Minibinder Mutations at a Helical Site on a DUF4136 Domain-Containing Protein

The target is a DUF4136 domain-containing protein from Insolitispirillum peregrinum, and the binder is a minibinder of 78 residues.

Target sequence: MLRRVITGLAVLASSLLGACEDAPVSTVLYSSGQASTYLDYVASRGALLVEPLNNPFSVGQTWFSETLAGMVRNSISYRTLSTTGDERRAMETKFRLRFVFDPPDGYDPRQMCQGVAPAEHQTRDHLVVLAVFCNDGEMEAAVRGSVIYPNQPGDKQFEALINQMIRQMFAPPSPGGP
Starting binder sequence: MTARDFMEDLARVFEFDLEEFLKFNKVLMRKLEKKGKTLDDDISDLIKLFHDVLGERLKDKGFSPEDIEKVFEKILKR

In silico complex, binder last:
């Protein structure tokens, strides 16, 4: 048997990765190209404010906001940056990171920077997440992601989704891009 | 220490507002690119570049070259 299987190690790795078929999927919806630079500015001032505008889990909102802020912090641990879910602890609140969960089709993520959560939500077998980085009312970056519906924020697939989305959001712009 | 960390420390010490930070960042990024460097590179080979860029940005704010050098020394000794 030869060597179709060499790929046996690759297939094995793929099969193990395929056994993780619950891997998150995410894509950048918009980037001004300035999000990473603005994040550097926020880091020079204090903690980045993280605000979920709704909550898909059966946990308290304050705990959820701080837990999510911790996940964001961990996603960019390669930078010297603090995060917080408490607006009173953020030093530069003009810039903030907002989340919406299970938005209905057609919900405009720019509304998140206006503080407008969706009136309804659309629950599926995958959790859908929108994340936006706001400069006051202006959307500087937006990422959409999805993952098999987690039972709680601490579930591995939810953490992996948040990590992936945040790393995409704050990646430096590519040379020759917009 | 990365160049990004150094830039952020300088902005904190000199209390840059957003406009000043963006102007500093724009000039700095352009000069880093010409040297084939990024903000993720180590600061040790880039100190003179930062000093030159910062000196131009702070000339009219009354900071002496000595003041700037003391800040550099403080940050680099961490």
């Amino acid at each position: 048997m030869l060597r179709r299987v060499i790929t046996g190690l690759a297939v094995l790795a793929s099969s193990l990765l395929g056994a993780c078929e619950d891997a998150p999927v995410s894509t950048v919806l918009y980037s001004s190209g300035q999000a990473s630079t603005y994040l550097d500015y926020v880091a020079s001032r204090g903690a980045l404010l993280v605000e979920p505008l709704n909550n898909p889990f059966s946990v308290g909102q304050t705990w959820f906001s701080e837990t999510l802020a911790g996940m964001v912090r961990n996603s960019i641990s390669y930078r010297t940056l603090s995060t917080t879910g408490d607006e009173r602890r953020a030093m530069e609140t003009k810039f903030r990171l907002r989340f919406v969960f299970d938005p209905p089709d057609g919900y405009d993520p720019r509304q998140m920077c206006q503080g407008v959560a969706p009136a309804e939500h659309q629950t599926r077998d995958h959790l859908v997440v929108l994340a936006v980085f706001c400069n006051d009312g202006e959307m500087e970056a937006a990422v959409r992601g999805s993952v098999i519906y987690p039972n709680q924020p601490g579930d591995k697939q939810f953490e992996a989704l948040i990590n992936q989305m945040i790393r995409q959001m704050f990646a430096p712009p590519s040379p020759g891009g917009p | 220490m990365t160049a990004r960390d150094f830039m952020e420390d300088l902005a904190r010490v000199f209390e840059f507002d957003l406009e000043e930070f963006l102007k500093f960042n724009k000039v700095l990024m352009r000069k880093l690119e010409k040297k084939g460097k990024t903000l993720d590179d180590d600061i040790s080979d880039l100190i003179k570049l930062f000093h030159d860029v910062l000196g131009e940005r702070l000339k009219d704010k009354g900071f002496s070259p000595e003041d700037i050098e003391k800040v550099f020394e403080k940050i680099l000794k961490r």

The structures, the rankings and all the binding effects described here are computed, not measured in an experiment. "The template" means the best-ranked design so far, and each mutant is compared with it.

The site lies mainly on a helical stretch of the target, from Ser36 to Arg45. Loop residues Tyr78, Arg79, Thr80 and Lys94 border it, along with Phe95 on a strand. It mixes a negative charge (Asp40), aromatic rings (Tyr38, Tyr41, Phe95) and positive charges (Arg45, Arg79, Lys94).

In the model, the starting binder meets this site with its first two helices. On helix 1, Arg4 forms a salt bridge with target Asp40 but also lies near target Arg79, Met7 packs against Asp40, and Glu8 sits close to Asp40, negative beside negative. On helix 2, Leu18 packs on target Tyr38, Tyr41 and Phe95, Phe21 on Asp40 and Tyr41, and Leu22 on Tyr38.

1. Problem: Two helix 2 mutations are made in the starting binder, Leu22→Met and Asn25→Pro. How does the mutant rank?
Solution: It ranks far lower, so the template is unchanged. Leu22 had packed on target Tyr38, and Asn25 had only grazed Thr37. In the mutant, the model finds no reliable placement for the binder. Proline commonly disrupts helices, which may be the reason, though the paired Met cannot be ruled out.

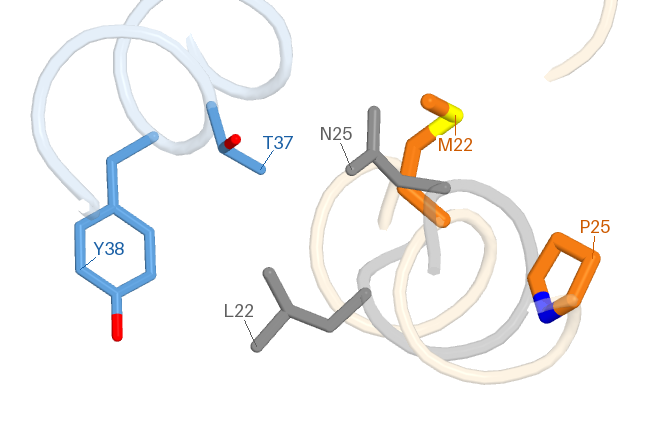
Leu22→Met and Asn25→Pro, laid onto the earlier design's pose, with the old side chains gray, the new ones orange and target residues Thr37 and Tyr38 blue. Only one of the repeated predictions is pictured each time, with dashes for its possible hydrogen bonds; the text goes by what most predictions agree on, which may be fewer bonds.

2. Problem: Leu18→Tyr and Leu22→Phe put two aromatic rings on helix 2. What follows?
Solution: The mutant ranks far lower and is dropped. Leu18 had packed on target Tyr38, Tyr41 and Phe95, and Leu22 on Tyr38; neither new ring has a dependable predicted position. Perhaps the larger side chains are hard to accommodate together, but the pair does not show which one matters.

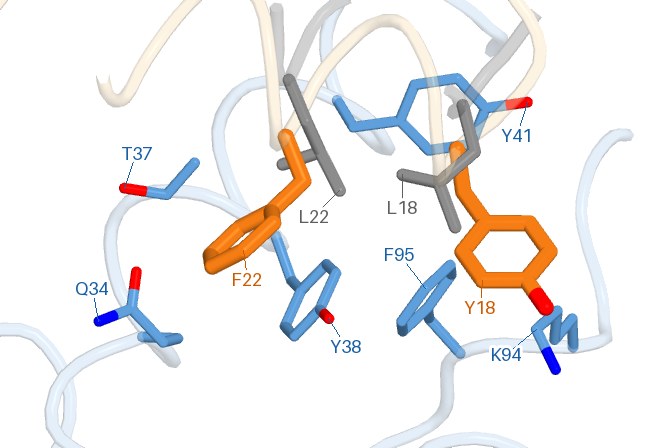
Leu18→Tyr and Leu22→Phe, near target residues Tyr38, Tyr41 and Phe95.

3. Problem: Asp17→Met, in the loop before helix 2, is combined with Leu18→Asn. Is this better than the template?
Solution: No, it ranks far lower, and the template stands. Asp17 had merely brushed target Tyr41, whereas Leu18 had packed on Tyr38, Tyr41 and Phe95. The predicted complex is no longer trustworthy. Polar Asn is probably a poor stand-in for Leu among those rings, though Met17 may share the blame.

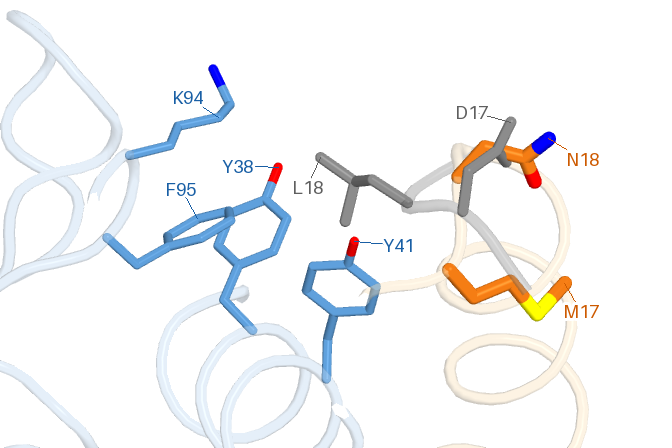
Asp17→Met and Leu18→Asn, laid onto the earlier design's pose, near target residues Tyr38, Tyr41 and Phe95.

4. Problem: On helix 1, Arg4→Lys keeps a positive charge while Asp5→Gln removes a negative one. Where does the mutant land?
Solution: Far lower in the ranking; neither mutation is kept. Arg4 had formed a salt bridge with target Asp40 and packed on Arg79, while Asp5 had lightly touched Thr80. The mutant has no convincing bound pose. Lys carries the same charge as Arg, so the contacts leave the drop unexplained.

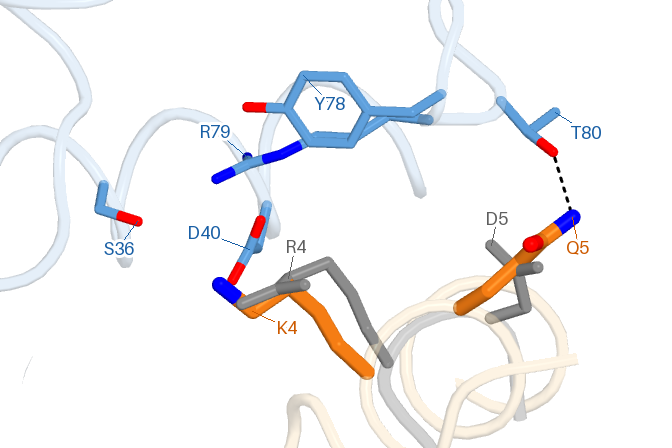
Arg4→Lys and Asp5→Gln, near target residues Asp40, Arg79 and Thr80.

5. Problem: Helix 2 receives Leu18→Phe and Leu22→Glu. Does the template change?
Solution: It does not, because this mutant ranks far lower. The two leucines had covered target Tyr38, with Leu18 also reaching Tyr41 and Phe95. With Phe and Glu in place, the modelled binding mode is lost. A charged Glu likely suits the spot against Tyr38 less well than a greasy Leu, but Phe18 changes at the same time.

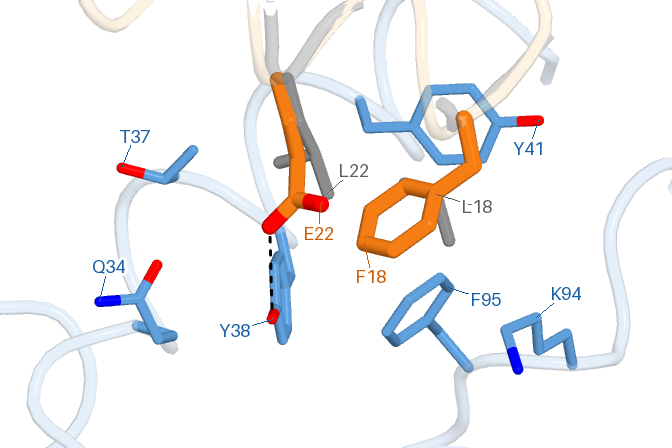
Leu18→Phe and Leu22→Glu, near target residues Tyr38, Tyr41 and Phe95.

6. Problem: Arg4→Met on helix 1 is paired with Phe16→Tyr in the following loop. What is the result?
Solution: The mutant ranks far lower and goes no further. Arg4 had held target Asp40 through a salt bridge, and Phe16 had made slight contact with Tyr41 and Arg45. No believable interface is predicted afterward. Met carries no charge to answer Asp40, a plausible cause, although the Tyr mutation is not tested separately.

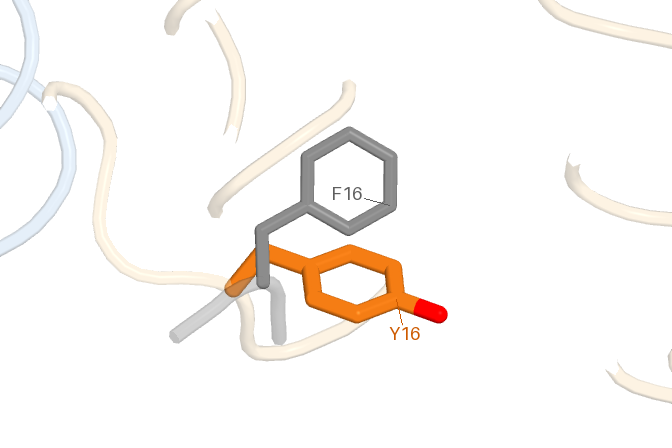
Phe16→Tyr, laid onto the earlier design's pose, with no target residue close enough to be drawn.

7. Problem: Asp5→Ser on helix 1 joins Leu18→Phe on helix 2. Does the mutant rise or fall?
Solution: It ranks lower, though the fall is less severe than in the mutants above, and the template remains. Here the predicted pose survives. Ser5 still only skims target Thr80, as Asp5 did. Phe18 packs on the same Tyr38, Tyr41 and Phe95 as Leu18, and its backbone hydrogen-bonds to Tyr41. Binder Glu8 even gains a hydrogen bond to Thr80. These contacts do not account for the lower rank.

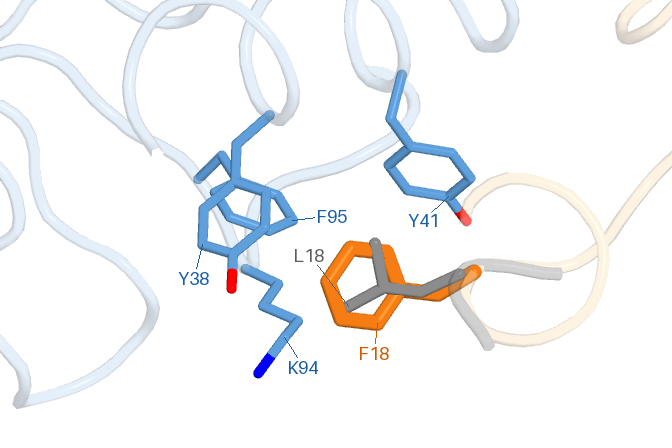
Leu18→Phe, near target residues Tyr38, Tyr41 and Phe95.

8. Problem: Arg4→Gln and Leu18→Gly alter one residue on each of the two contacting helices. How does this fare?
Solution: Far lower in rank, so the template is kept. Arg4 had supplied the salt bridge to target Asp40, and Leu18 the packing on Tyr38, Tyr41 and Phe95. The calculation no longer places the binder with any certainty. Gln has no charge and Gly no side chain to pack, so either loss could contribute.

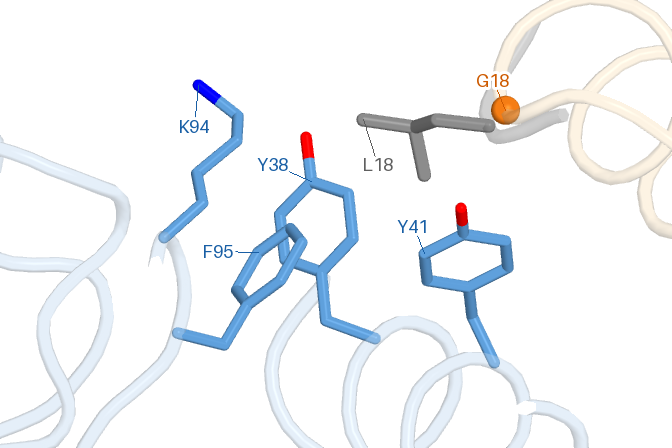
Leu18→Gly, laid onto the earlier design's pose, near target residues Tyr38, Tyr41 and Phe95.

9. Problem: Two glutamines are introduced, Met7→Gln on helix 1 and Asp17→Gln in the loop. Is the mutant adopted?
Solution: It is not; it ranks far lower. Met7 had packed on target Asp40, and Asp17 had made only marginal contact with Tyr41. Neither Gln has a well-defined place in the predicted complex. Nothing in these contacts clearly explains so large a drop, or assigns it to one mutation.

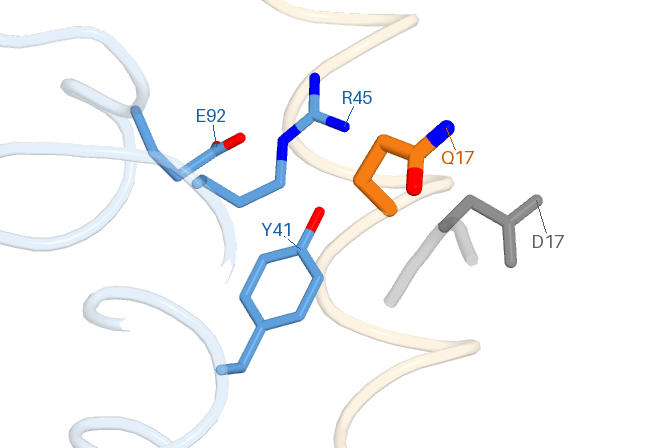
Asp17→Gln, laid onto the earlier design's pose, near target residues Tyr41 and Arg45.

10. Problem: Arg4→Gln returns, this time with Leu39→Met in a later loop. What does the ranking say?
Solution: The mutant ranks far lower, leaving the template as it was. Arg4 had bridged to target Asp40, while Leu39 had barely met the same residue. Again the model gives no secure pose. Losing the positive charge opposite Asp40 is a reasonable suspect, but Met39 is a second change.

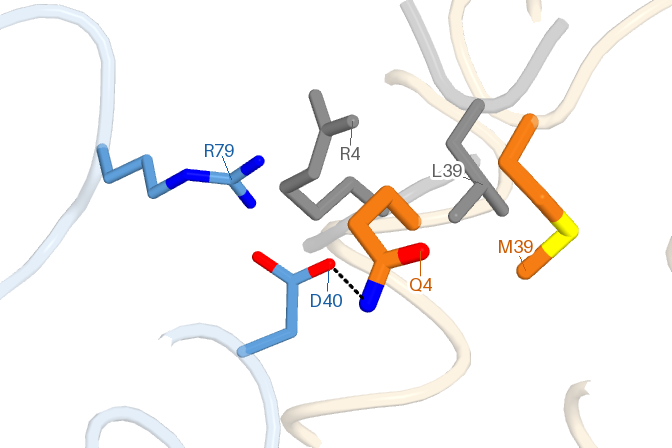
Arg4→Gln and Leu39→Met, near target residues Asp40 and Arg79.

11. Problem: Glu8→Tyr on helix 1 is combined with Arg57→Leu on helix 3. What happens?
Solution: The mutant ranks far higher and becomes the template, with both mutations carried forward. Glu8 had packed on target Asp40 and Ser44 with its negative charge close to that of Asp40. Tyr8 instead hydrogen-bonds to Asp40 and packs on Asp40, Ala43, Ser44 and Thr80. Binder Arg12 gains packing on Ser44 and a hydrogen bond to its backbone, while Arg4 loses its packing on Asp40. Relief from like charges probably helps. Position 57 has no steady target contact before or after, so any contribution from Leu57 is not visible here.

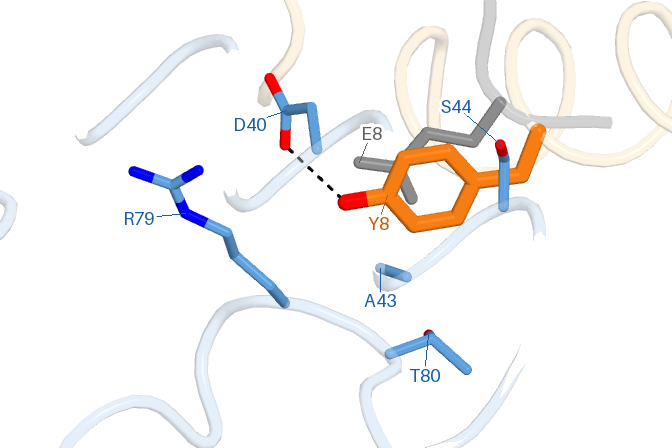
Glu8→Tyr, near target residues Asp40, Ala43, Ser44 and Thr80.

12. Problem: In the new template, Tyr8→Ile is paired with Asn25→Lys on helix 2. Which way does the rank move?
Solution: It ranks far higher again, and both mutations enter the template. Ile8 gives up Tyr8's hydrogen bond to target Asp40 and its packing on Thr80, but still packs on Asp40, Ala43 and Ser44 and adds Tyr78. Asn25 had packed on Thr37; Lys25 does too, and adds a hydrogen bond to Thr37 and a salt bridge with Asp40. Nearby, Arg4 now packs on Asp40 and Tyr78 rather than Arg79, and Asp5 exchanges a hydrogen bond to Thr80 for one to the backbone of Arg79. The new positive charge facing Asp40 is a likely benefit, though the two mutations are not separated.

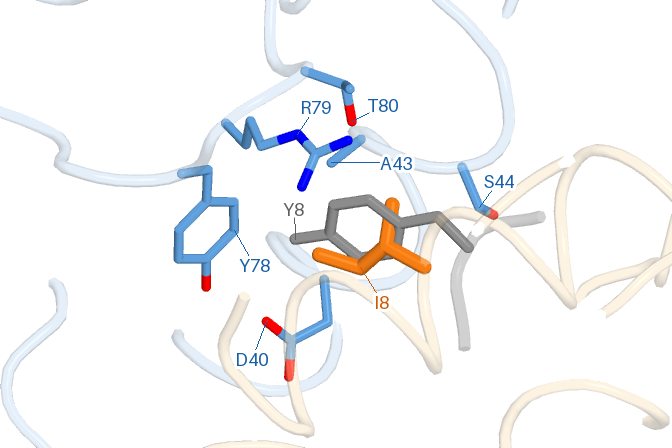
Tyr8→Ile, near target residues Asp40, Ala43, Ser44, Tyr78 and Thr80.

13. Problem: Asp17→Asn and Arg78→Ser both remove a charge, one in a loop and one at the C-terminal end. Where does this mutant stand?
Solution: It ranks about level with the template, which is retained. Asn17 touches target Tyr41 as faintly as Asp17 did. Arg78 had been near Arg79, a like-charge pairing, and Ser78 just grazes that residue. Contacts this slight probably carry little weight.

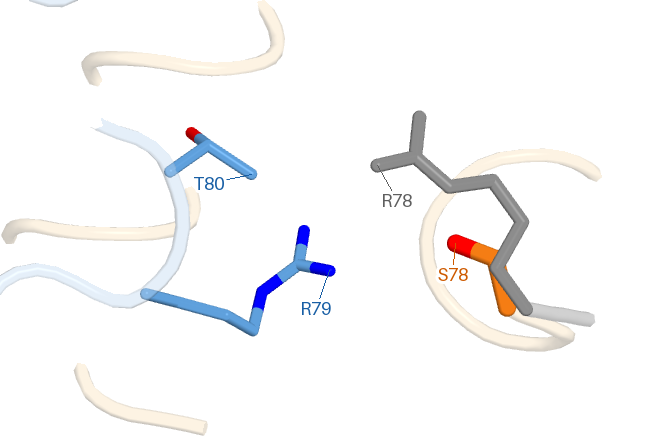
Arg78→Ser, near target residues Arg79 and Thr80.

14. Problem: Arg4→Glu reverses a charge on helix 1, and Asp17→Leu replaces a charged loop residue with a greasy one. What is the outcome?
Solution: The mutant ranks far lower and is set aside. Arg4 had packed on target Asp40 and Tyr78 and bridged to Asp40; Asp17 had scarcely reached Tyr41. The predicted interface becomes unreliable. Glu would put a negative charge near Asp40, a probable source of repulsion, with Leu17 as a possible accomplice.

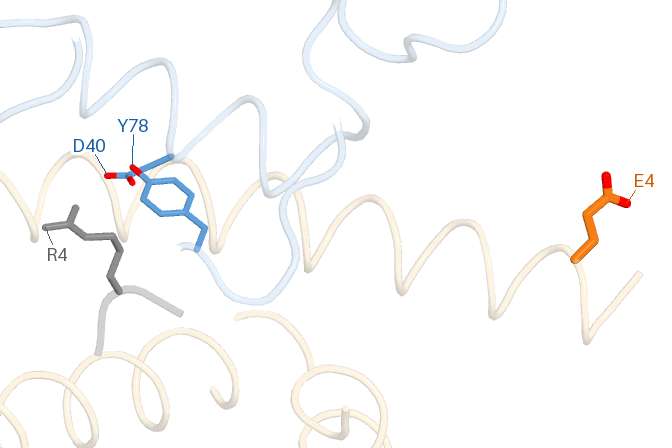
Arg4→Glu, laid onto the earlier design's pose, near target residues Asp40 and Tyr78.

15. Problem: Neighbouring helix 2 residues become polar through Phe21→Gln and Leu22→Gln. Does the template hold its place?
Solution: It does, as the mutant ranks far lower. Phe21 had packed on target Asp40 and Tyr41, while Leu22, in this template, had only light contact with Thr37 and Tyr38. Neither Gln is placed with confidence. Loss of nonpolar surface is a likely reason, but the pair cannot be divided.

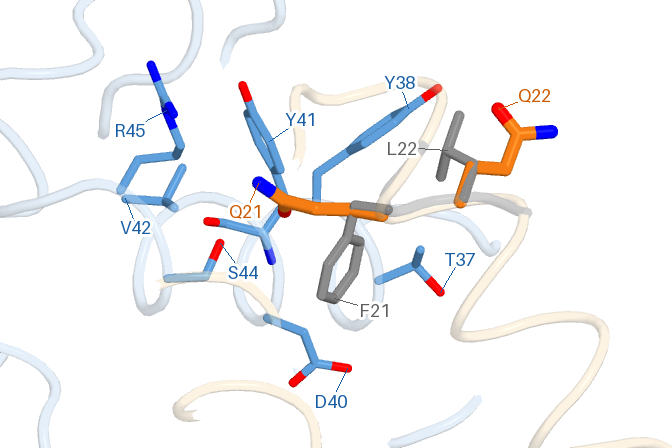
Phe21→Gln and Leu22→Gln, laid onto the earlier design's pose, near target residues Thr37, Tyr38, Asp40 and Tyr41.

16. Problem: Ile8→Met on helix 1 comes with Arg78→Phe near the C-terminus. How does the mutant compare?
Solution: It ranks far lower, and the template stays. Met8 still packs on target Asp40, Ala43 and Tyr78 but loses Ser44, which binder Arg12 also stops packing on. Phe78 has no lasting target contact, whereas Arg78 had been near Arg79. The lost packing around Ser44 may contribute, though it seems modest beside the size of the drop.

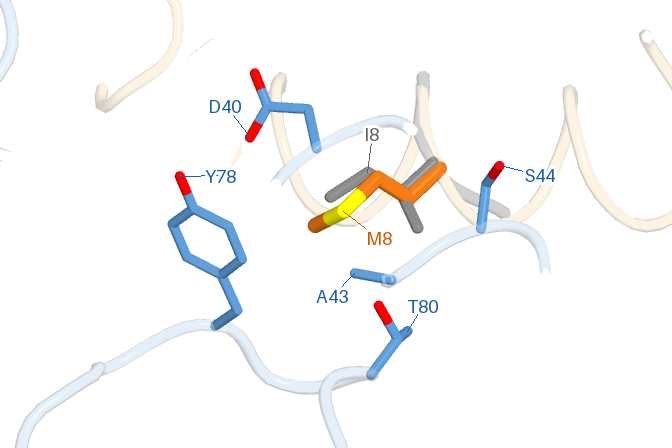
Ile8→Met, near target residues Asp40, Ala43, Ser44 and Tyr78.

The best-ranked design overall is therefore the mutant from problem 12, which differs from the starting binder by Glu8→Ile, Asn25→Lys and Arg57→Leu. It ranks far higher than the start, and its interface is predicted with confidence.

Final binder sequence: MTARDFMIDLARVFEFDLEEFLKFKKVLMRKLEKKGKTLDDDISDLIKLFHDVLGELLKDKGFSPEDIEKVFEKILKR

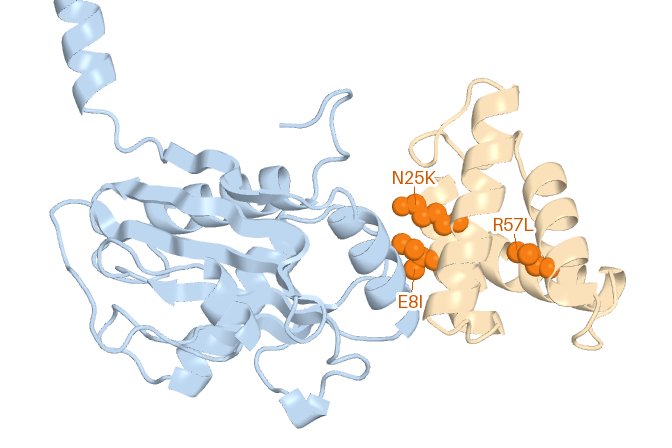
The whole final complex, with the target pale blue, the binder pale orange and the side chains that differ from the start shown as orange spheres.

What does this target want from a binder? The predictions favor a positive charge facing target Asp40. Arg4 and Lys25 both form salt bridges with it in the final design. At position 4, Lys, Met, Gln and Glu all accompany large drops, so Arg is the safest choice, although each was tried with a second mutation. At position 25, Lys belongs to a successful pair and Pro to a poor one.

Position 8 favors a side chain that packs along Asp40, Ala43 and Ser44 without a negative charge. Tyr and then Ile appear in the higher-ranked designs. Met fares poorly alongside Phe78, so being nonpolar may not be enough.

Helix 2 favors keeping Leu18 against Tyr38, Tyr41 and Phe95, Phe21 against Asp40 and Tyr41, and Leu22 near Tyr38. None of the replacements tried at these positions improves the rank, but all were made in pairs, so the cost of each remains uncertain. Met7, packed on Asp40, is also best left alone on the same limited evidence.

The edge is harder to read. Asn17 and Ser78 together change little, while Met, Gln and Leu at position 17 occur only in mutants that fall far. On balance, the predictions advise against negative charge beside Asp40, polar replacements in the helix 2 packing surface and proline within that helix.